The target is an acetyltransferase (GNAT) domain protein from Pseudomonadota.

Target sequence: MLRALIERARLQQVHVLVGGIDATNAGSVALHRKLGFLHAGTITQAGFKFGRWLDLAFYQLTLDTPLRPVDG

Starting antibody Fv, numbered sequentially along its heavy (HC) and light (LC) chains: VH: QVQLVQSGAEVKKPGSSVKVSCKASGGSFRVHTIGWVRQAPGQGLEWVGSVFPPLGIKNYARKFQGRVTITADKSSNIAYMELTSLRFEDTAVYYCARAGLLSLGDDEWAPGFAGDVWGQGTTVTVSS VL: QSALTQPPSASGSPGQSVTISCTGTYNDVVDLDYVSWYQQHAGKVPKLMIFEVSKRPSGVPDRFSGSKSGNTASLTVSGLQAEDEADYYCSSSDIVTQRAVFGGGTKLTVL

Modelled complex:
């Protein structure tokens, strides 16, 4: 899943890919770090699932695309 | 209940710039995308761009790249859209809208744009 | 030209069901997992009716439903009522690029 999103981001010439995960999910945190994502911030009670509020840890991956960036 | 209140109507000459504001009351941009959508007279909705204020990430439609700047001030809960080098075709109502996170499944969420709260719109008229 | 194509108009009689289509038209990323539908009455701001294909925001009646199949998303309005007469827009949000696009809109007439 996550590797497929990274590849899609490169093909679409995206510079930054962002996702928010349950901050207490150590496996998901480790996977994001393994794939080169950096922690960008944690927002308390930002998601809701399983009948409870979740703190979301946001991770971002900066890619080397576009290969020819243009002024925005 | 969250409300988005936009700045007032503008009449501008071709070649000038406009900056429209969008203030949230009764809530904040804590985990929300703020998007700008315009509608020319008698036409459909057109996405201009958006910002995700928690991370400062901005994205613009290709046709506006280089002419638009979208910003947000988390402390004041105000977002801005500035459009430069105005043309007659930029005459439209400009809406801001707030969007929550979109679900990726597997306890993951991403910023995106499904606007659930809309501002009242700001009419921008480009006239010589 | 929009990357999402809608029919320009649709119609139905009160009590009937009407389906409005939204079809991807280009190689641009059209992620139909994140299609939204908006209702806009004349002179009013858009209102979100459906997001993430089939989810309804609070306060939207269940006679509004969304689905997708292949490269087409659909909004179905069942039990058609006079107040359903409006313009309807689909939109796709790409979670990778964080860009969005709107369809051209469909004018729904209640006969």

Every structure and outcome here is computed, and none is measured.

The first mutant carries LC Val29→Leu and Asp94→Thr. Val29 grazes target Arg8 and Gln12, and Asp94 forms a salt bridge with that arginine. Predicted binding is essentially unchanged, so the starting design remains the template, the best design so far. Neither new residue holds a contact. The bridge seems dispensable, perhaps because LC Asp31 also pairs with target Arg8.

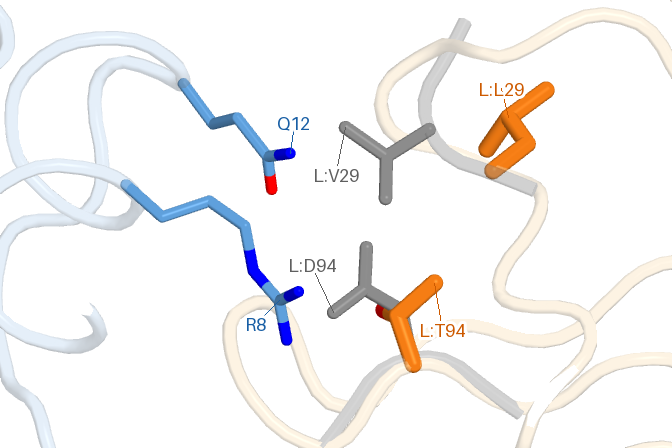
LC Val29→Leu and Asp94→Thr near target Arg8 and Gln12, with old side chains gray, new ones orange and target residues blue. Here and below, any dashes link polar atoms that lie close in one sampled model; only those that persist from model to model count as bonds in the text.

Next come HC Arg30→Pro and LC Val96→Ser. Arg30 lies against target Ile43 and hydrogen-bonds to the backbone of Thr44 and Gln45, while Val96 meets target Arg8, Ala9 and Leu17. The pair is predicted to weaken binding and is dropped. The antibody cannot be placed reliably, so we can only infer a cause: proline cannot donate those hydrogen bonds, and serine offers little nonpolar surface.

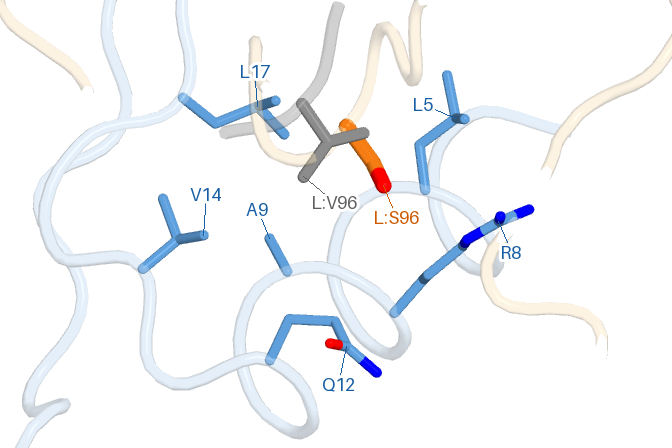
LC Val96→Ser with target Leu5, Arg8, Ala9 and Leu17.

Consider HC Ile57→Tyr with HC Gly105→Asp. Ile57, in CDR-H2, touches target Val18; Gly105, in CDR-H3, has no stable partner. This mutant comes out ahead in the prediction and becomes the template. Tyr57 covers target Val16 and Val18 and hydrogen-bonds to Gln60, whereas Asp105 only brushes target Met1. Tyrosine plausibly suits these strands by offering a ring to the valines and a hydroxyl to the glutamine, though its effect is not isolated.

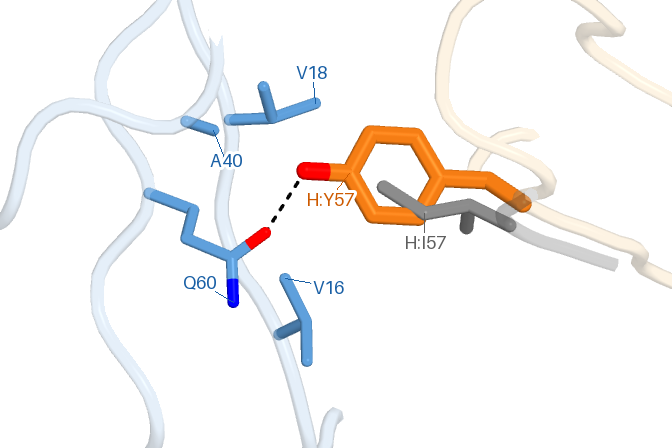
HC Ile57→Tyr with target Val16, Val18 and Gln60.

Three CDR-H3 swaps follow: HC Gly100→Thr, Trp109→Phe and Pro111→Ile. Gly100 makes no lasting contact, Trp109 pairs backbones with target Gly20 and rests on Lys49 and Leu56, and Pro111 touches target Val18. The calculation favors the trio, and all enter the template. Phe109 keeps those contacts and adds target Gly47, Ile111 reaches target Phe58, and Thr100 stays unengaged. HC Asp107 trades its salt bridge with target Lys49 for backbone pairing with Asp22, and the HC Leu104 backbone now bonds to that lysine. The whole loop may be seating better.

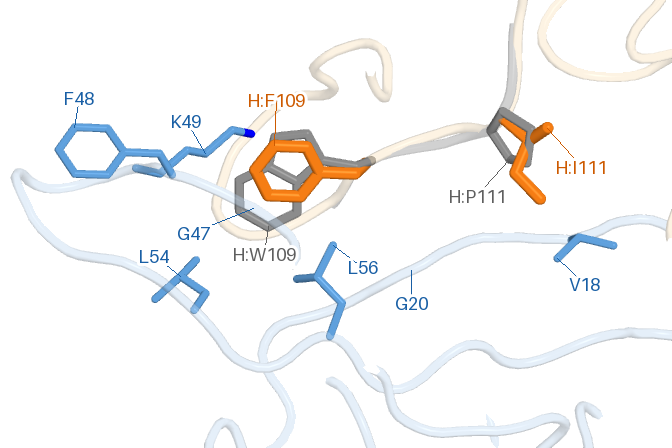
HC Trp109→Phe and Pro111→Ile with target Val18, Gly20, Lys49 and Leu56.

Now take HC Phe52→Met, Leu55→Phe and Glu108→Lys. Phe52 and Leu55 both meet target Phe58, with Phe52 also on target Ile43. Glu108 lies against target Ile21 and bonds through its backbone to Lys49. The combination is computed to be strongly unfavorable and is discarded. No dependable complex emerges. A positive charge near target Lys49 is one suspect, and disturbed packing around Phe58 is another.

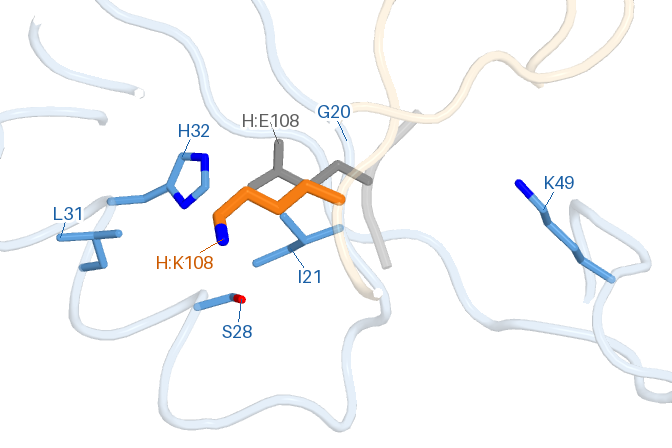
HC Glu108→Lys with target Ile21, His32 and Lys49.

In CDR-L3, LC Asp94→Gly accompanies Arg99→Lys. Asp94 has its salt bridge to target Arg8 and a hydrogen bond to Gln12, while Arg99 holds no contact. These swaps are predicted to strengthen binding, and both are kept. Neither new residue engages the target, but LC Asp33 now pairs with target Arg8, LC Ile95 meets target Leu5, and HC Leu101 meets target Ala46. Glycine's flexibility may let neighboring residues settle against the target helix.

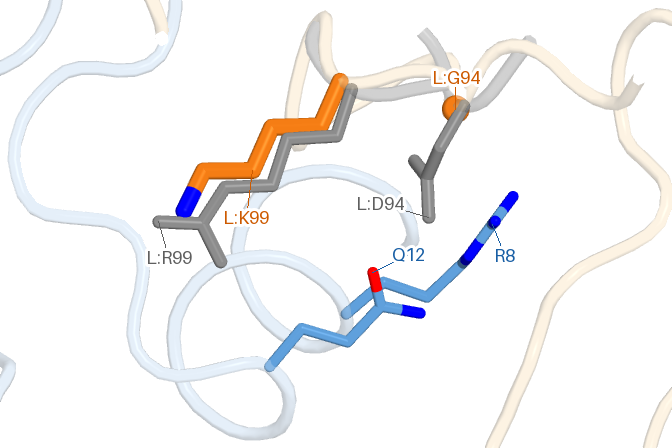
LC Asp94→Gly and Arg99→Lys with target Arg8 and Gln12.

The next mutant combines HC Val31→Ile and Ile111→Thr, at positions touching target Ala46 and Phe58 respectively. It comes out far behind in the prediction, and the template stands. Ile31 keeps its partner, but Thr111 scarcely reaches target Phe58, and HC Leu101 loses that ring too. A smaller, polar side chain probably covers this aromatic surface poorly, although Ile31 may share the cost.

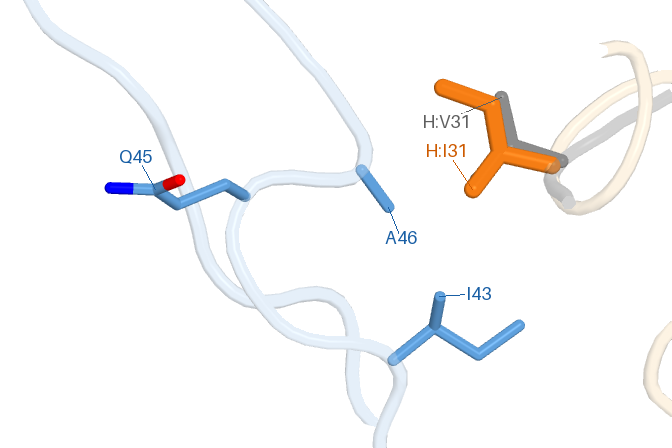
HC Val31→Ile with target Ile43, Gln45 and Ala46.

HC Arg30→Trp and Phe109→Ile arrive with LC Asp33→Tyr. Arg30 bonds to the target backbone at Thr44 and Gln45, Phe109 sits among target Gly20, Gly47, Lys49 and Leu56, and Asp33 pairs with target Arg8. The calculation strongly disfavors the set, so none is kept. The binding geometry is uncertain, but giving up hydrogen bonds, an aromatic ring and a salt bridge together could explain the result.

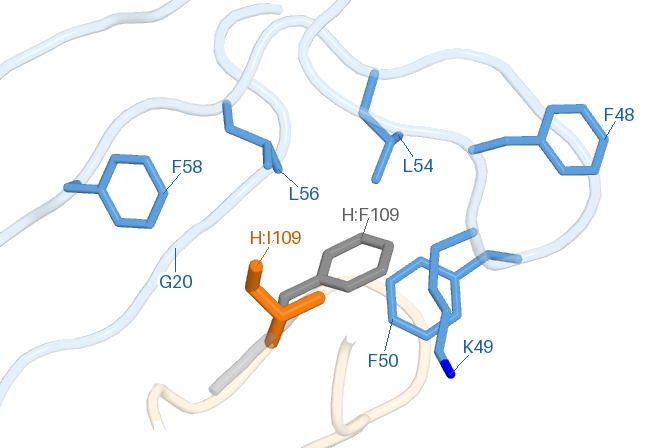
HC Phe109→Ile with target Gly20, Lys49 and Leu56.

Another pairing is HC Asp107→His with LC Thr97→Ile. Asp107 hydrogen-bonds to target Asn25 and the Asp22 backbone and touches Phe50, with its charge close to that of Asp22. Thr97 leans on target Gln12. Binding is predicted to weaken greatly, leaving the template as it is. His107 bonds to target Asp22 but no longer to Asn25, and Ile97 loses contact. Removing the like-charge pairing apparently does not make up for these losses.

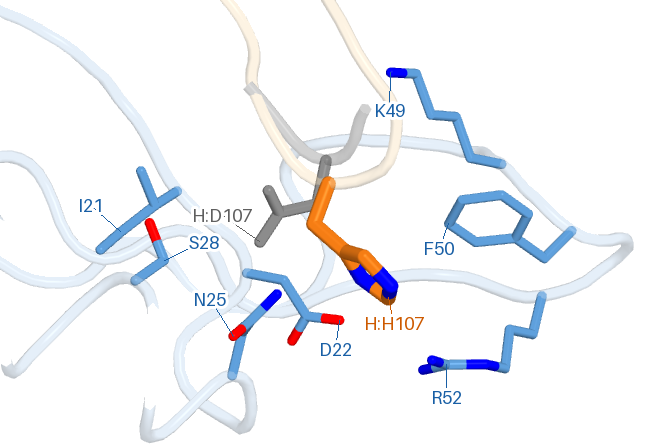
HC Asp107→His with target Asp22, Asn25 and Phe50.

HC Tyr57→Val and Glu108→Asp shorten two side chains. Tyr57 touches target Val18 and bonds to Gln60, while Glu108 contacts target Ile21 and Lys49. This mutant is computed to be highly unfavorable and is set aside. Asp108 preserves both contacts, but Val57 only skims target Val18 and loses Gln60. That points toward the missing tyrosine, without clearing the other swap.

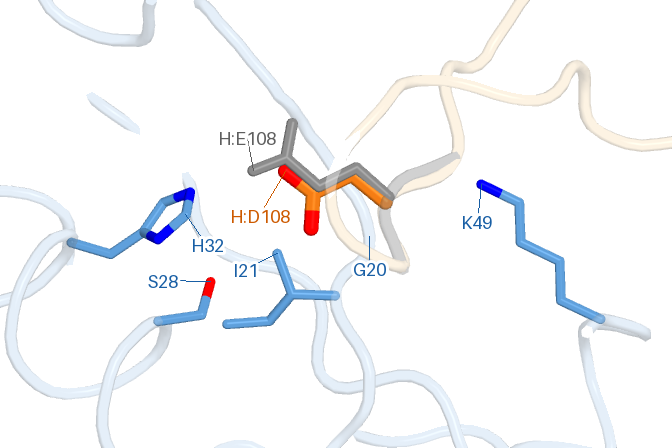
HC Glu108→Asp with target Ile21, His32 and Lys49.

Next, HC Phe109→Tyr joins LC Val96→Ile and Thr97→Ser. Phe109 occupies its site by target Gly20 and Lys49, Val96 meets target Leu5, Arg8, Ala9 and Leu17, and Thr97 touches target Gln12. The mutant comes out behind in the prediction and is not retained. Tyr109 adds a hydrogen bond to the target Phe48 backbone and Ile96 adds target Val14, but Ser97 makes only glancing contact, and some HC contacts disappear elsewhere. The new bond may not repay the cost of stripping water from a hydroxyl.

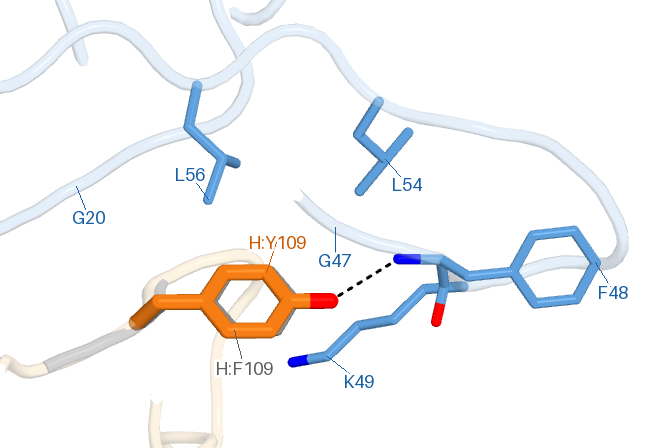
HC Phe109→Tyr with target Gly20, Phe48, Lys49 and Leu56.

A single swap, LC Leu32→Ile, alters a CDR-L1 residue with no stable target contact. It is favored by the calculation and joins the template. Ile32 has no partner either. The LC Asp28 backbone gains a hydrogen bond to target Gln12, while the bridge from LC Asp33 to target Arg8 and some HC packing are lost. The contacts do not clearly explain the gain, which may reflect a change in loop shape.

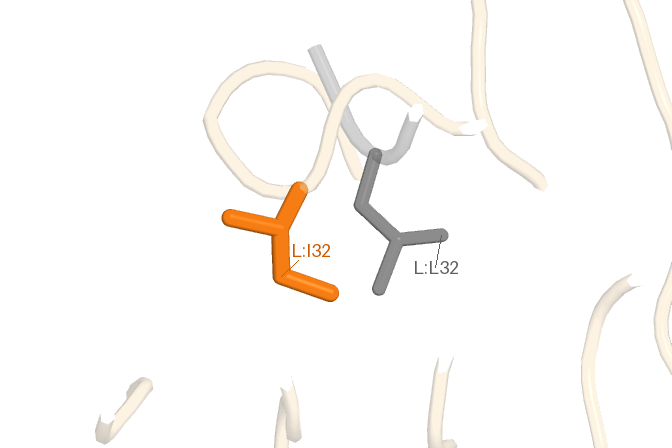
LC Leu32→Ile, with no target residue near enough to draw.

HC Arg30→Leu comes with two reversions, HC Tyr57→Ile and Ile111→Pro. Arg30 engages target Ile43, Thr44 and Gln45, Tyr57 engages target Val18 and Gln60, and Ile111 spans target Val18 and Phe58. The prediction puts this mutant far behind, so the template holds. Leu30 disengages, and Ile57 and Pro111 keep only target Val18. Lost hydrogen bonds and thinner coverage of target Phe58 probably both contribute.

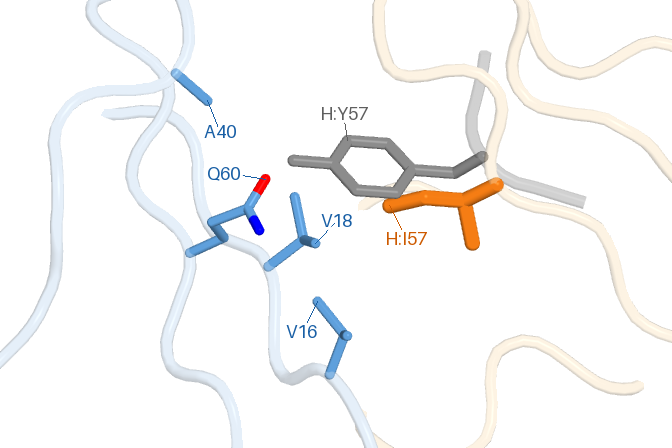
HC Tyr57→Ile with target Val16, Val18 and Gln60.

HC Val31→Ile returns, now with HC Asp107→Asn. Val31 touches target Ile43 and Ala46. Asp107 lies against target Ile21 and hydrogen-bonds to Asn25, Ser28 and the Asp22 backbone. The pair is computed to be unfavorable and is dropped. Ile31 retains only target Ala46, and Asn107 only target Asp22. As with histidine, the bond to target Asn25 is gone, suggesting that this cluster of donors prefers a carboxylate.

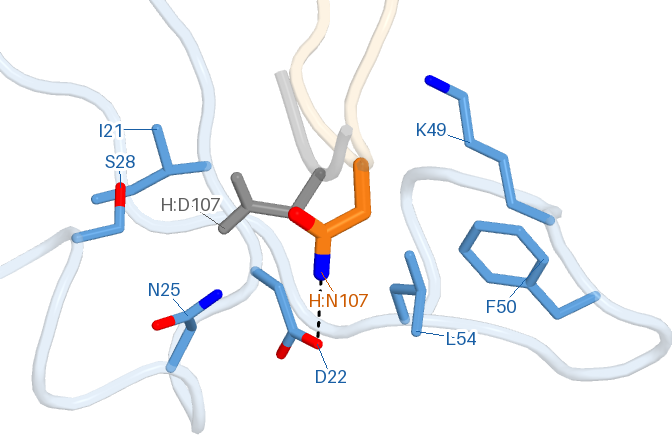
HC Asp107→Asn with target Asp22, Asn25 and Ser28.

In CDR-H2, HC Phe52→Met is paired with Tyr57→Phe. Phe52 spans target Ile43 and Phe58, and Tyr57 rests on target Val18 while bonding to Gln60. The swaps are predicted to weaken binding sharply, and neither is kept. Met52 loses target Ile43, Phe57 loses target Gln60, and HC Ile111 slips off target Phe58. Like valine and isoleucine, phenylalanine lacks the hydroxyl that seems to matter at position 57, though Met52 may also contribute.

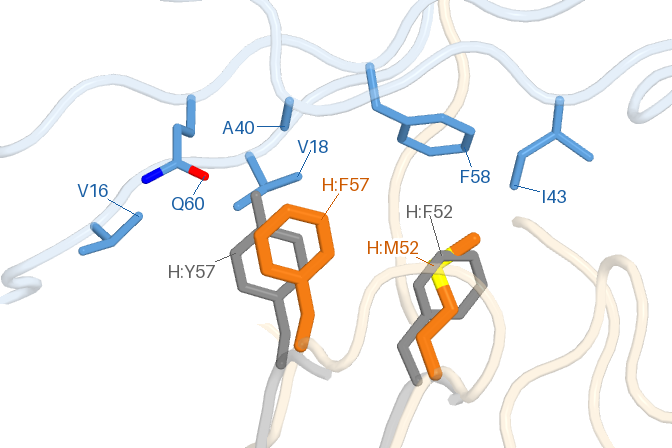
HC Phe52→Met and Tyr57→Phe with target Val18, Ile43, Phe58 and Gln60.

The best design overall carries HC Ile57→Tyr, Gly100→Thr, Gly105→Asp, Trp109→Phe and Pro111→Ile, with LC Leu32→Ile, Asp94→Gly and Arg99→Lys. It comes out far ahead of the start in the prediction, and its interface is modelled with confidence.

Final sequence: VH: QVQLVQSGAEVKKPGSSVKVSCKASGGSFRVHTIGWVRQAPGQGLEWVGSVFPPLGYKNYARKFQGRVTITADKSSNIAYMELTSLRFEDTAVYYCARATLLSLDDDEFAIGFAGDVWGQGTTVTVSS VL: QSALTQPPSASGSPGQSVTISCTGTYNDVVDIDYVSWYQQHAGKVPKLMIFEVSKRPSGVPDRFSGSKSGNTASLTVSGLQAEDEADYYCSSSGIVTQKAVFGGGTKLTVL

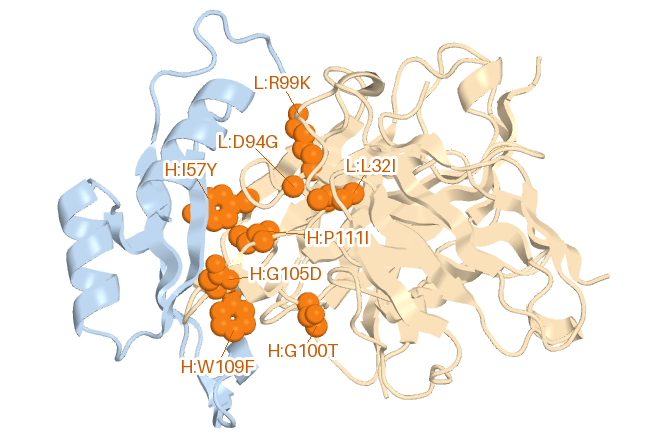
The final complex, with the target pale blue, the binder pale orange and side chains that differ from the start as orange spheres.

What does this target want from a binder? Most swaps come in groups, so preferences at single positions are inferences. Over the target strands bearing Val18, Ile43 and Phe58, the predictions favor nonpolar cover from HC Val31, Phe52, Leu55, Leu101 and Ile111. They favor hydrogen bonds alongside it, from HC Tyr57 to target Gln60 and from HC Arg30 to the target backbone at Thr44 and Gln45.

In CDR-H3, they favor a plain aromatic ring at HC 109, whose backbone pairs with target Gly20, plus aspartate at HC 107 and glutamate at HC 108, in a loop that offers backbone hydrogen bonds to target Lys49. On the target helix, LC Asp31 supplies a counter-charge for Arg8, and LC Ile95, Val96 and Thr97 supply compact side chains for packing. Further salt bridges to that arginine appear optional.

The calculations disfavor mutants that remove HC Arg30 or Tyr57, replace HC Phe52 or Asp107, put lysine at HC 108, or put threonine or proline in place of HC Ile111. Even conservative swaps at these positions deserve caution, and a new contact alone does not ensure stronger predicted binding.